The target was an archaeal thioesterase of the PaaI family.

Target sequence: MIGSDLFREHLEIKVDEIRDGYAKMSLEITTKHTNAHGFTHGGVLFALADCAFAEAVNFGKRQAVAIQVSINYLRPTSEGDILTAEATTVSDGKSLTLCSVTIKKEDKDVALFSGLAYKIRPDKKI

Starting binder: GDGDDSDDERFRRFLKAFPKVVAEYAKLTATFPPNHPNRPSLEERVKIHKEYLRKVEELVKKYD

Predicted complex (target, then binder):
């Protein structure tokens, strides 16, 4: 969705590309993204991945809600790092979409995210 | 009948199988903390994540 996502804008997450089932986003880590020790807050990494996931599964007029996500934090990052999140659809079923999101710093994996979304149909059947 | 009820039954079978896959994955990730004596390497944690994705992909293809 192109309109403003105020949470995404507040975090200064940039949209690099959105297509059906795909999104790429980036974020430069500044002091507002760090914890008390100067490392990127895990919640920021989650938000970056979740924003990419949401755009990949909600492309166009389609609506889907997250029902389960998992994230693994692999490497620390800190102020000055530029992170990319790339969401790709792994499986797109009748009611479910499974997406993978990889967050990288340069060529190194920072976090791995899986998201399972449930598609909301406009004409729900009982 | 045929048709209309089969989508609902397939999704219900997904709902039965999916928590078991999540529980298996959660058991593996319980060893991920830095001080865990059996902590897998970074490369193995990536492999475990990808295998989880493959298992969920199988459930979506099979039941949805």
């Amino acid at each position: 969705m192109i309109g403003s996502d105020l949470f995404r804008e507040h975090l200064e997450i940039k949209v690099d590309e959105i297509r059906d089932g795909y999104a790429k986003m980036s974020l430069e880590i500044t002091t507002k993204h760090t914890n008390a020790h100067g490392f990127t807050h895990g919640g920021v990494l989650f938000a970056l991945a979740d924003c990419a996931f949401a755009e990949a599964v909600n492309f166009g007029k389609r609506q889907a809600v997250a029902i389960q996500v998992s994230i693994n934090y692999l490497r620390p990052t800190s102020e000055g790092d530029i992170l990319t999140a790339e969401a790709t659809t792994v499986s797109d079923g009748k009611s479910l979409t499974l997406c993978s999101v990889t967050i990288k710093k340069e060529d190194k994996d920072v976090a791995l995210f899986s998201g399972l979304a449930y598609k909301i149909r406009p004409d729900k059947k009982i | 009948g045929d048709g209309d009820d089969s989508d609902d039954e397939r999704f219900r079978r997904f709902l039965k199988a999916f928590p078991k896959v999540v529980a298996e994955y959660a058991k593996l990730t319980a060893t991920f903390p830095p001080n865990h004596p059996n902590r897998p390497s970074l490369e193995e944690r990536v492999k475990i994540h990808k295998e989880y994705l493959r298992k969920v992909e199988e459930l979506v293809k099979k039941y949805d």

All structures and outcomes here came from computational prediction, not measurement, and real binding may differ.

## Step 1: Along the second helix

V46P, L53F, E57D and D64F were made together. The binder's Val46 had rested on target Leu112, Leu53 on Leu98, Ser100 and Ser114, and Glu57 on Val90 and Ser91. Its terminal Asp64 had hydrogen-bonded to the target's Lys94–Leu96 backbone.

Applied to the parent, here the starting binder, the edits strongly disfavored predicted binding and were dropped. The variant could not be placed reliably. Proline may have disrupted the helix, but no edit was tested alone.

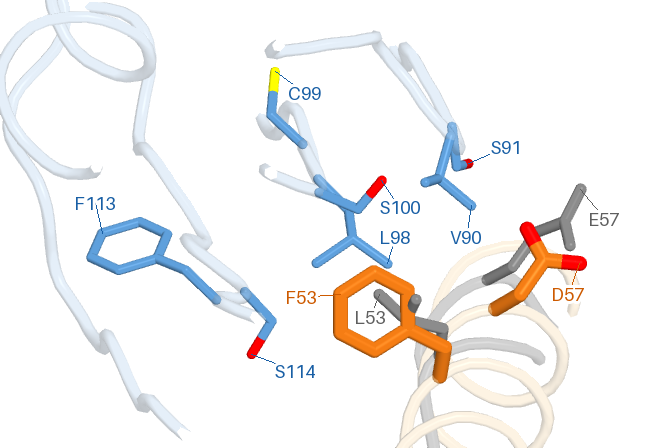
L53F and E57D near target Val90, Ser91, Leu98, Ser100 and Ser114, with old side chains in gray, new ones in orange and target residues in blue. The close-ups each come from a single predicted structure, whose polar contacts are dashed; only those that persist from model to model count as bonds in the text.

## Step 2: Positions 18, 25, 30 and 42

This step combined F18L, Y25P, A30I and L42S. Binder Phe18 had lain against target Gln68 and Leu116, Tyr25 had hydrogen-bonded to Asn72, and Leu42 had met Leu74 and Arg75. Ala30 had no lasting partner.

Introduced into the binder, the set compromised predicted affinity and was not kept. No dependable complex emerged. Proline in the first helix and the loss of nonpolar surface at position 42 were both plausible causes.

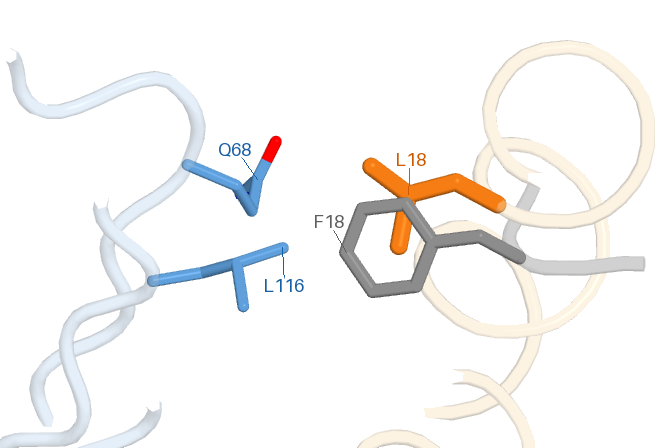
F18L beside target Gln68 and Leu116.

## Step 3: Positions 25, 42, 57 and 64

Y25L, L42F, E57I and D64S replaced the binder residues that had engaged, respectively, target Asn72, Leu74 and Arg75, Val90 and Ser91, and the Gly93–Leu96 stretch.

With these edits, predicted binding weakened greatly, and the parent stayed. The variant's position on the target was uncertain. Removing the Tyr25 hydroxyl and the Asp64 side-chain carboxylate may have cost two polar anchors at once.

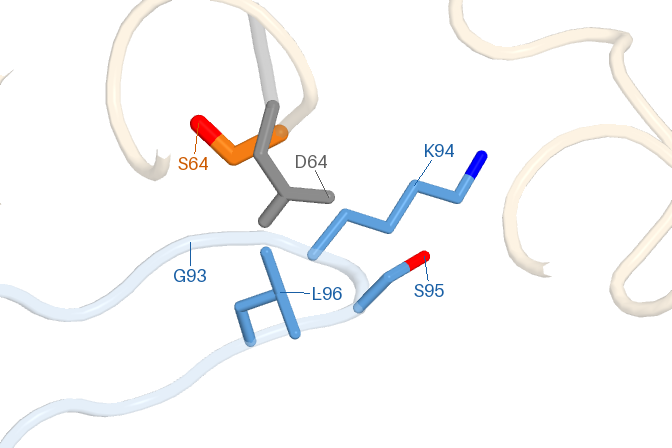
D64S beside target Gly93, Lys94, Ser95 and Leu96.

## Step 4: Phe18

F18L was made alone, replacing the binder's aromatic ring against target Gln68 and Leu116 with a smaller aliphatic group.

The variant was predicted to roughly match the parent and was not adopted. Leu18 kept Gln68 but lost Leu116, and binder His49 lost target Phe113. Meanwhile, binder Phe11 reached target Ile67, and Arg45 engaged Asn72 and Leu74. These shifts may have balanced out, and F18L alone seemed unlikely to explain step 2.

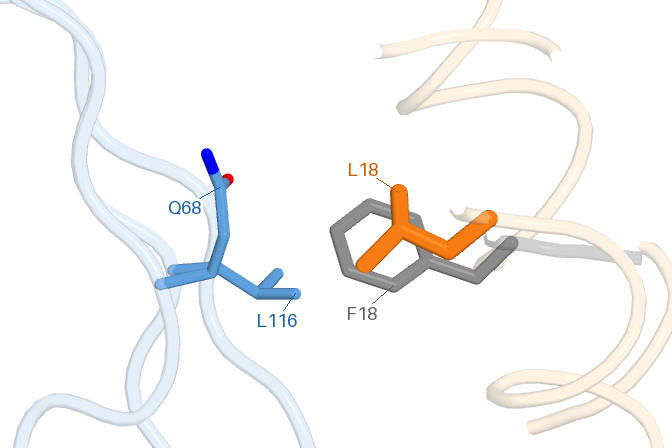
F18L with target Gln68 and Leu116.

## Step 5: Arg45

R45A cut a long, charged side chain in the binder's second helix down to a methyl group. Arg45 had only grazed target Leu74.

Applied to the parent, R45A strongly disfavored modelled binding and was discarded. No trustworthy binding arrangement was found. So slight a contact did not explain so large a loss; the arginine may have offered reach or structural support that its contacts did not reveal.

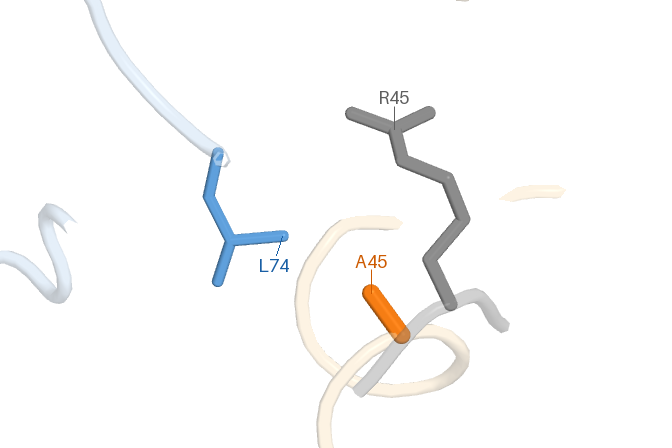
R45A near target Leu74.

## Step 6: Asparagine at position 45

R45N put a short, neutral amide in place of the same binder arginine at the edge of target Leu74.

Introduced into the binder, it severely compromised predicted affinity, so Arg45 stayed. The complex again could not be modelled with confidence. Polarity alone seemed insufficient, which pointed to arginine's length, its charge or both.

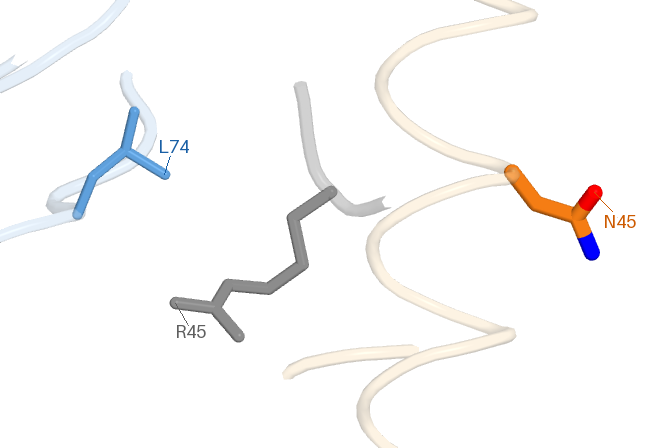
R45N near target Leu74, with the variant laid onto the parent's pose.

## Step 7: Leu42

L42I exchanged one isomer for another at the start of the binder's second helix, where Leu42 had leaned on target Leu74 and Arg75.

With L42I, predicted binding improved, and the variant became the parent. Ile42 touched the same two residues, so the contacts did not account for the gain. Branching closer to the backbone may have fitted this part of the target loop more snugly.

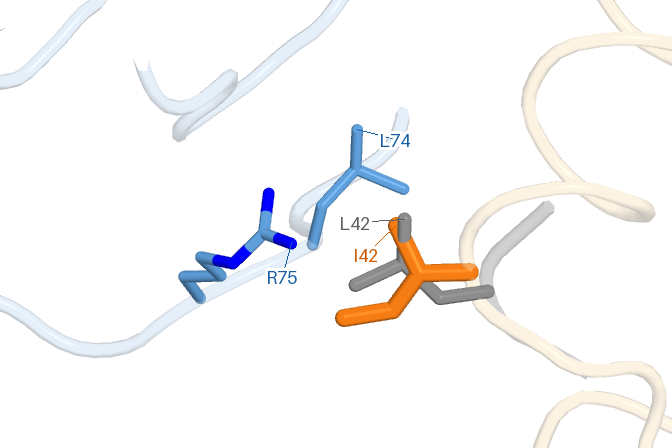
L42I against target Leu74 and Arg75.

## Step 8: His49

H49L removed an imidazole from the middle of the binder's second helix. His49 had hydrogen-bonded to target Asn72 while lying against Leu112 and Phe113.

The parent was predicted to be much the better binder and was retained. The variant had no reliable placement. Leucine could supply nonpolar surface but no side-chain hydrogen bond, suggesting that this partly polar patch called for both.

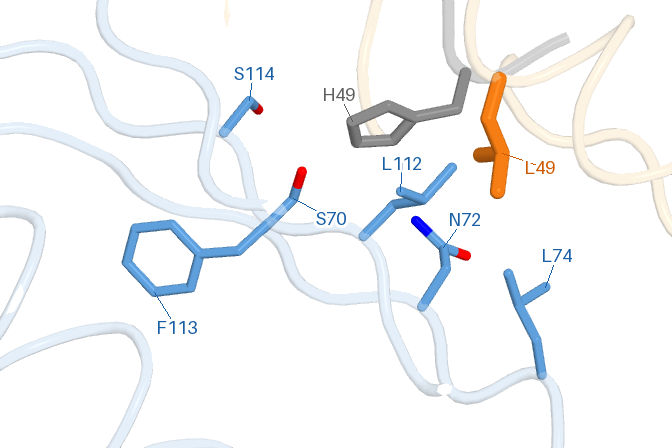
H49L among target Ser70, Asn72, Leu74, Leu112, Phe113 and Ser114.

## Step 9: Val60

V60I added one carbon near the end of the binder's second helix, where Val60 had touched target Ser91 and Leu96.

Applied to the parent, V60I favored predicted binding and was carried forward. Ile60 kept Leu96 but left Ser91. Binder His49 switched its hydrogen bond from target Asn72 to Ser100, Arg45 settled against Leu74, and Tyr52 met Ser114. Target Lys94 lost its packing with binder Asp7 and its backbone-to-backbone bond with Asp64. The larger side chain may have covered Leu96 better and subtly reseated the helix.

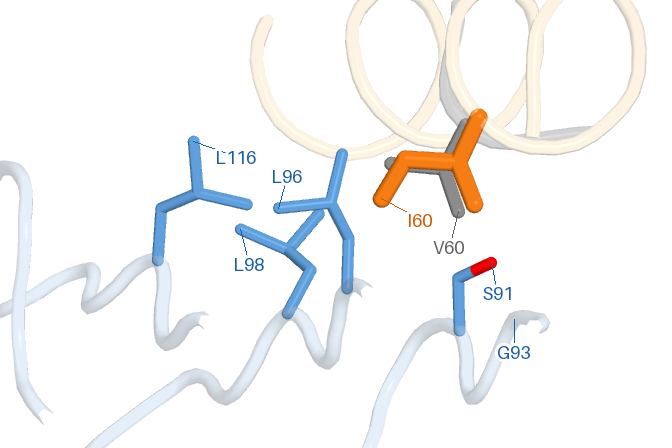
V60I near target Ser91, Gly93, Leu96, Leu98 and Leu116.

## Step 10: Positions 22, 39, 52 and 56

V22I, R39N, Y52H and V56F came together. Binder Val22 had brushed target Gln68, and Arg39 had skimmed Tyr73 and Leu74. Tyr52 had rested on Ser114, and Val56 on Leu98.

Introduced into the binder, the group sharply reduced predicted affinity and was set aside. Ile22 pressed against Gln68 and Phe56 kept Leu98, but Asn39 and His52 held no lasting contact, and binder His49 lost its bond to target Ser100. The bulky Phe56 might have lifted the helix, though the shorter residues at 39 and 52 could equally have been responsible.

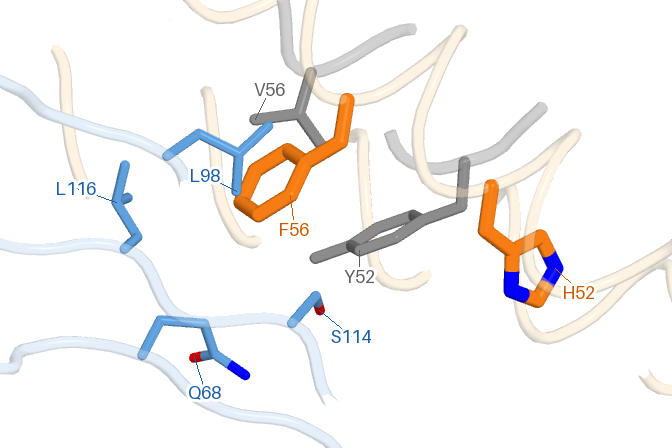
V56F and Y52H near target Gln68, Leu98, Ser114 and Leu116.

## Step 11: Asn35

N35G removed a side chain from the loop between the binder's helices, where Asn35 had made no persistent contact with the target.

With N35G, predicted binding held steady, and the parent was left unchanged. Gly35 also stayed clear of the target, probably the reason it mattered little. Elsewhere, binder Asp7 gained a salt bridge to target Arg121, while His49 lost contact with Ser114.

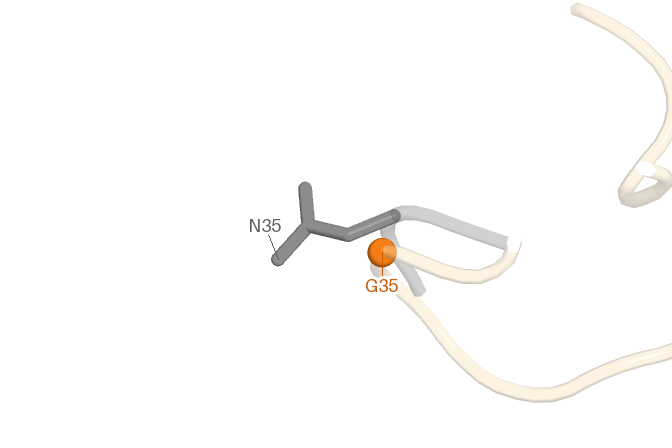
N35G, with no target residue close enough to be drawn.

## Step 12: Positions 18, 25, 29 and 45

This step joined F18R, Y25Q, T29H and R45F. Binder Phe18 had contacted target Gln68 and Leu116, and Tyr25 and Thr29 had engaged Asn72. Arg45 by now lay along Leu74 and hydrogen-bonded to the Tyr73 backbone.

The parent was expected to bind far better and remained in place. The variant shifted on the target. Arg18 and His29 made only glancing contacts, Gln25 bonded to Gln68 instead of Asn72, and Phe45 met Asn72, Leu74 and Leu112 without the backbone bond. Binder Arg10 bonded to the target's Lys119 backbone but approached the like-charged Arg121. Binder Phe11 left target Leu96 and Tyr118, and Asp7 lost its salt bridge to Lys94. The new contacts apparently could not replace those lost.

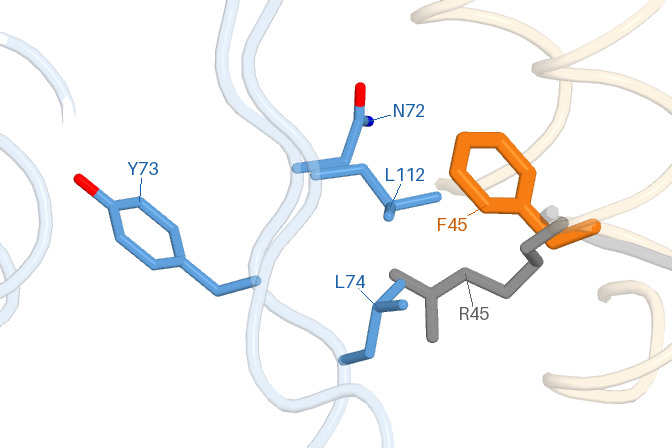
R45F among target Asn72, Tyr73, Leu74 and Leu112.

## Step 13: Positions 18, 19, 41 and 55

F18H, P19A, S41P and K55Q were made together. Of the four binder residues, only Phe18 had consistently touched the target, at Gln68 and Leu116.

Applied to the parent, the edits favored predicted binding, and all four were carried forward. His18 kept both partners, and the other three stayed off the target. Binder Phe11 gained target Ile67 and Arg39 bonded to the Tyr73 backbone, while His49 lost Ser114 and Asp64 lost one bond to Ser95. Removing a proline from the first helix and placing one just before the second may have steadied the fold, and histidine may have suited the polar Gln68. No edit could be credited individually.

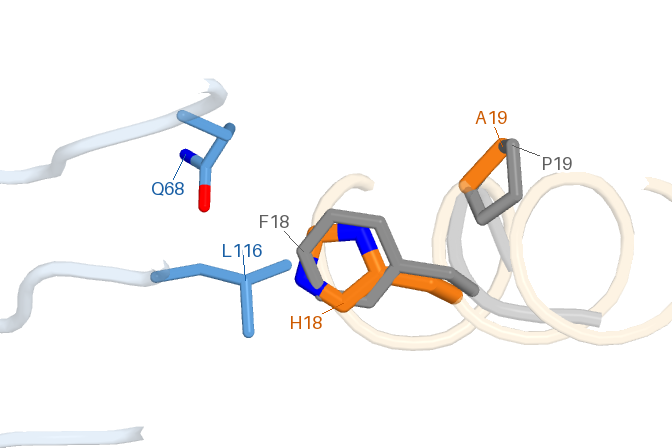
F18H and P19A near target Gln68 and Leu116.

## Step 14: Alanine at position 45

R45A was applied to the new parent, in which binder Arg45 lay against target Leu74 and hydrogen-bonded to the Tyr73 backbone.

The resulting predicted affinity was severely compromised, and the edit was dropped. As in step 5, no convincing complex formed. Alanine, like asparagine, was probably too short to reach this target loop, while the phenylalanine of step 12 could reach it but not donate a hydrogen bond.

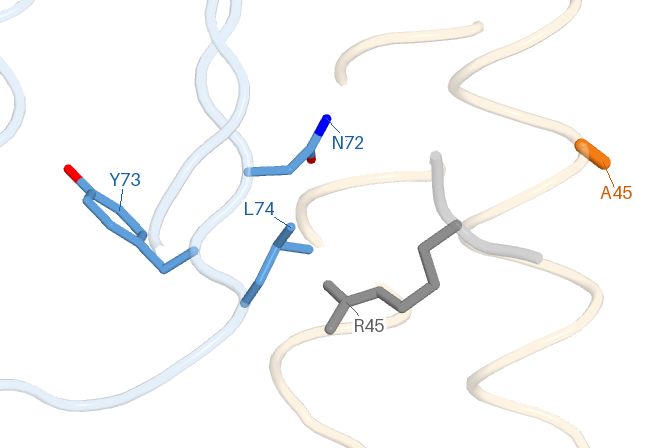
R45A near target Asn72, Tyr73 and Leu74, with the variant laid onto the parent's pose.

## Step 15: Positions 11, 25, 49 and 57

F11V, Y25F, H49N and E57S were combined. Binder Phe11 had spanned target Ile67, Leu96 and Tyr118, and Tyr25 had bonded to Asn72. His49 had bonded to Ser100 and touched Leu112, while Glu57 had rested on Val90 and Ser91.

With these edits, predicted binding weakened, so they were not kept. Val11 retained only Tyr118, Phe25 had no stable partner, Asn49 kept only Leu112, and Ser57 bonded to Ser91. Binder His18, Thr29 and Arg39 lost contacts too. One new hydrogen bond seemed poor compensation for reduced nonpolar cover and several lost bonds.

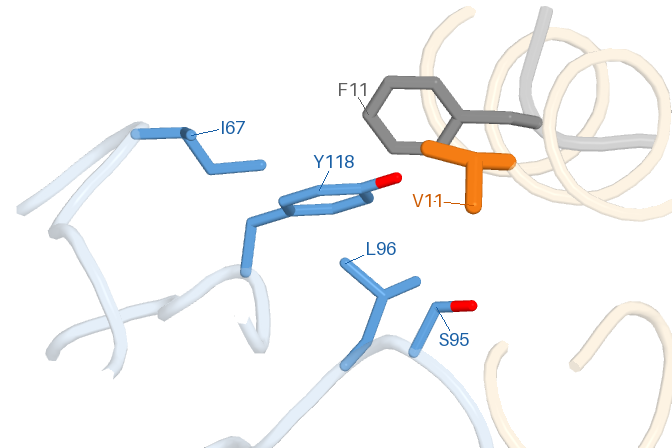
F11V near target Ile67, Ser95, Leu96 and Tyr118.

## Step 16: Positions 10, 14, 25 and 64

This step combined R10V, F14L, Y25F and D64N. Binder Arg10 had sat near the like-charged target Lys94, Phe14 had covered Leu96 and Leu116, Tyr25 had bonded to Asn72, and Asp64 had held the Gly93–Leu96 stretch.

The parent was predicted to be the far better binder and was kept. Val10 left the target, Leu14 lost Leu116, and Phe25 lost Asn72, although Asn64 preserved and extended the terminal hydrogen bonds. Binder Val46 gained target Leu112, but Asp7, Thr29 and Arg39 lost their links to Lys94, Asn72 and Tyr73. Any relief of charge repulsion was apparently outweighed.

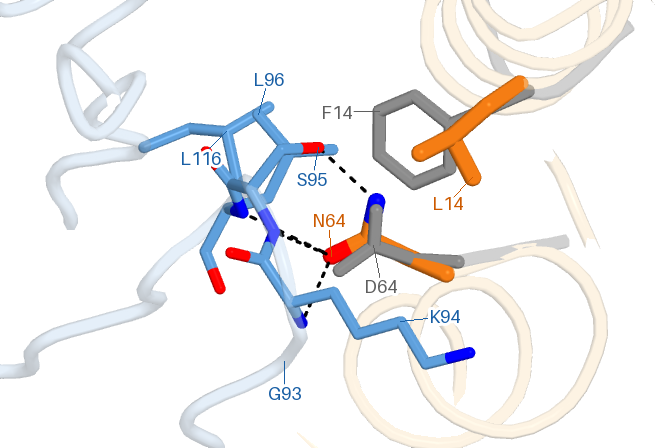
D64N and F14L near target Gly93, Lys94, Ser95, Leu96 and Leu116.

## What the target favored

The best design came from step 13 and carried F18H, P19A, S41P, L42I, K55Q and V60I. Its interface was modelled with confidence, and it was predicted to bind far better than the starting binder.

Final binder: GDGDDSDDERFRRFLKAHAKVVAEYAKLTATFPPNHPNRPPIEERVKIHKEYLRQVEELIKKYD

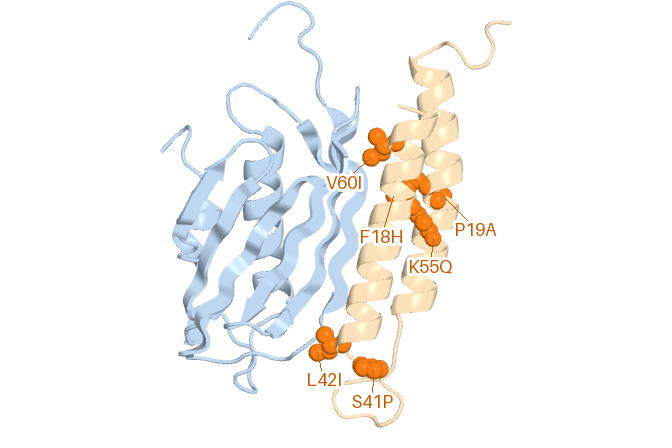
The whole final complex, with the target in pale blue, the binder in pale orange and side chains that differ from the start as orange spheres.

The predictions favored two helices laying nonpolar side chains across the target's strands. Binder Phe11 and Phe14 covered target Ile67, Leu96, Leu116 and Tyr118, while Leu53 and Val56 covered Leu98. The clearest single gains came from isoleucine at binder position 42, against target Leu74 and Arg75, and at 60, against Leu96. Position 18 accepted phenylalanine, leucine or histidine beside target Gln68.

Among polar contacts, the best supported were binder Arg45, reaching the target's Tyr73 backbone, and His49, bonding to Ser100 beside Leu112. The favored design also kept Tyr25 and Thr29 at target Asn72, Tyr52 at Gln68, and Asp7 and Asp64 at the Lys94 loop, though none was tested alone.

The predictions argued most directly against short side chains at binder position 45 and leucine at 49. On the weaker evidence of combined edits, they also disfavored new prolines within the helices, smaller residues at 11 and 14, and loss of the Tyr25 hydroxyl.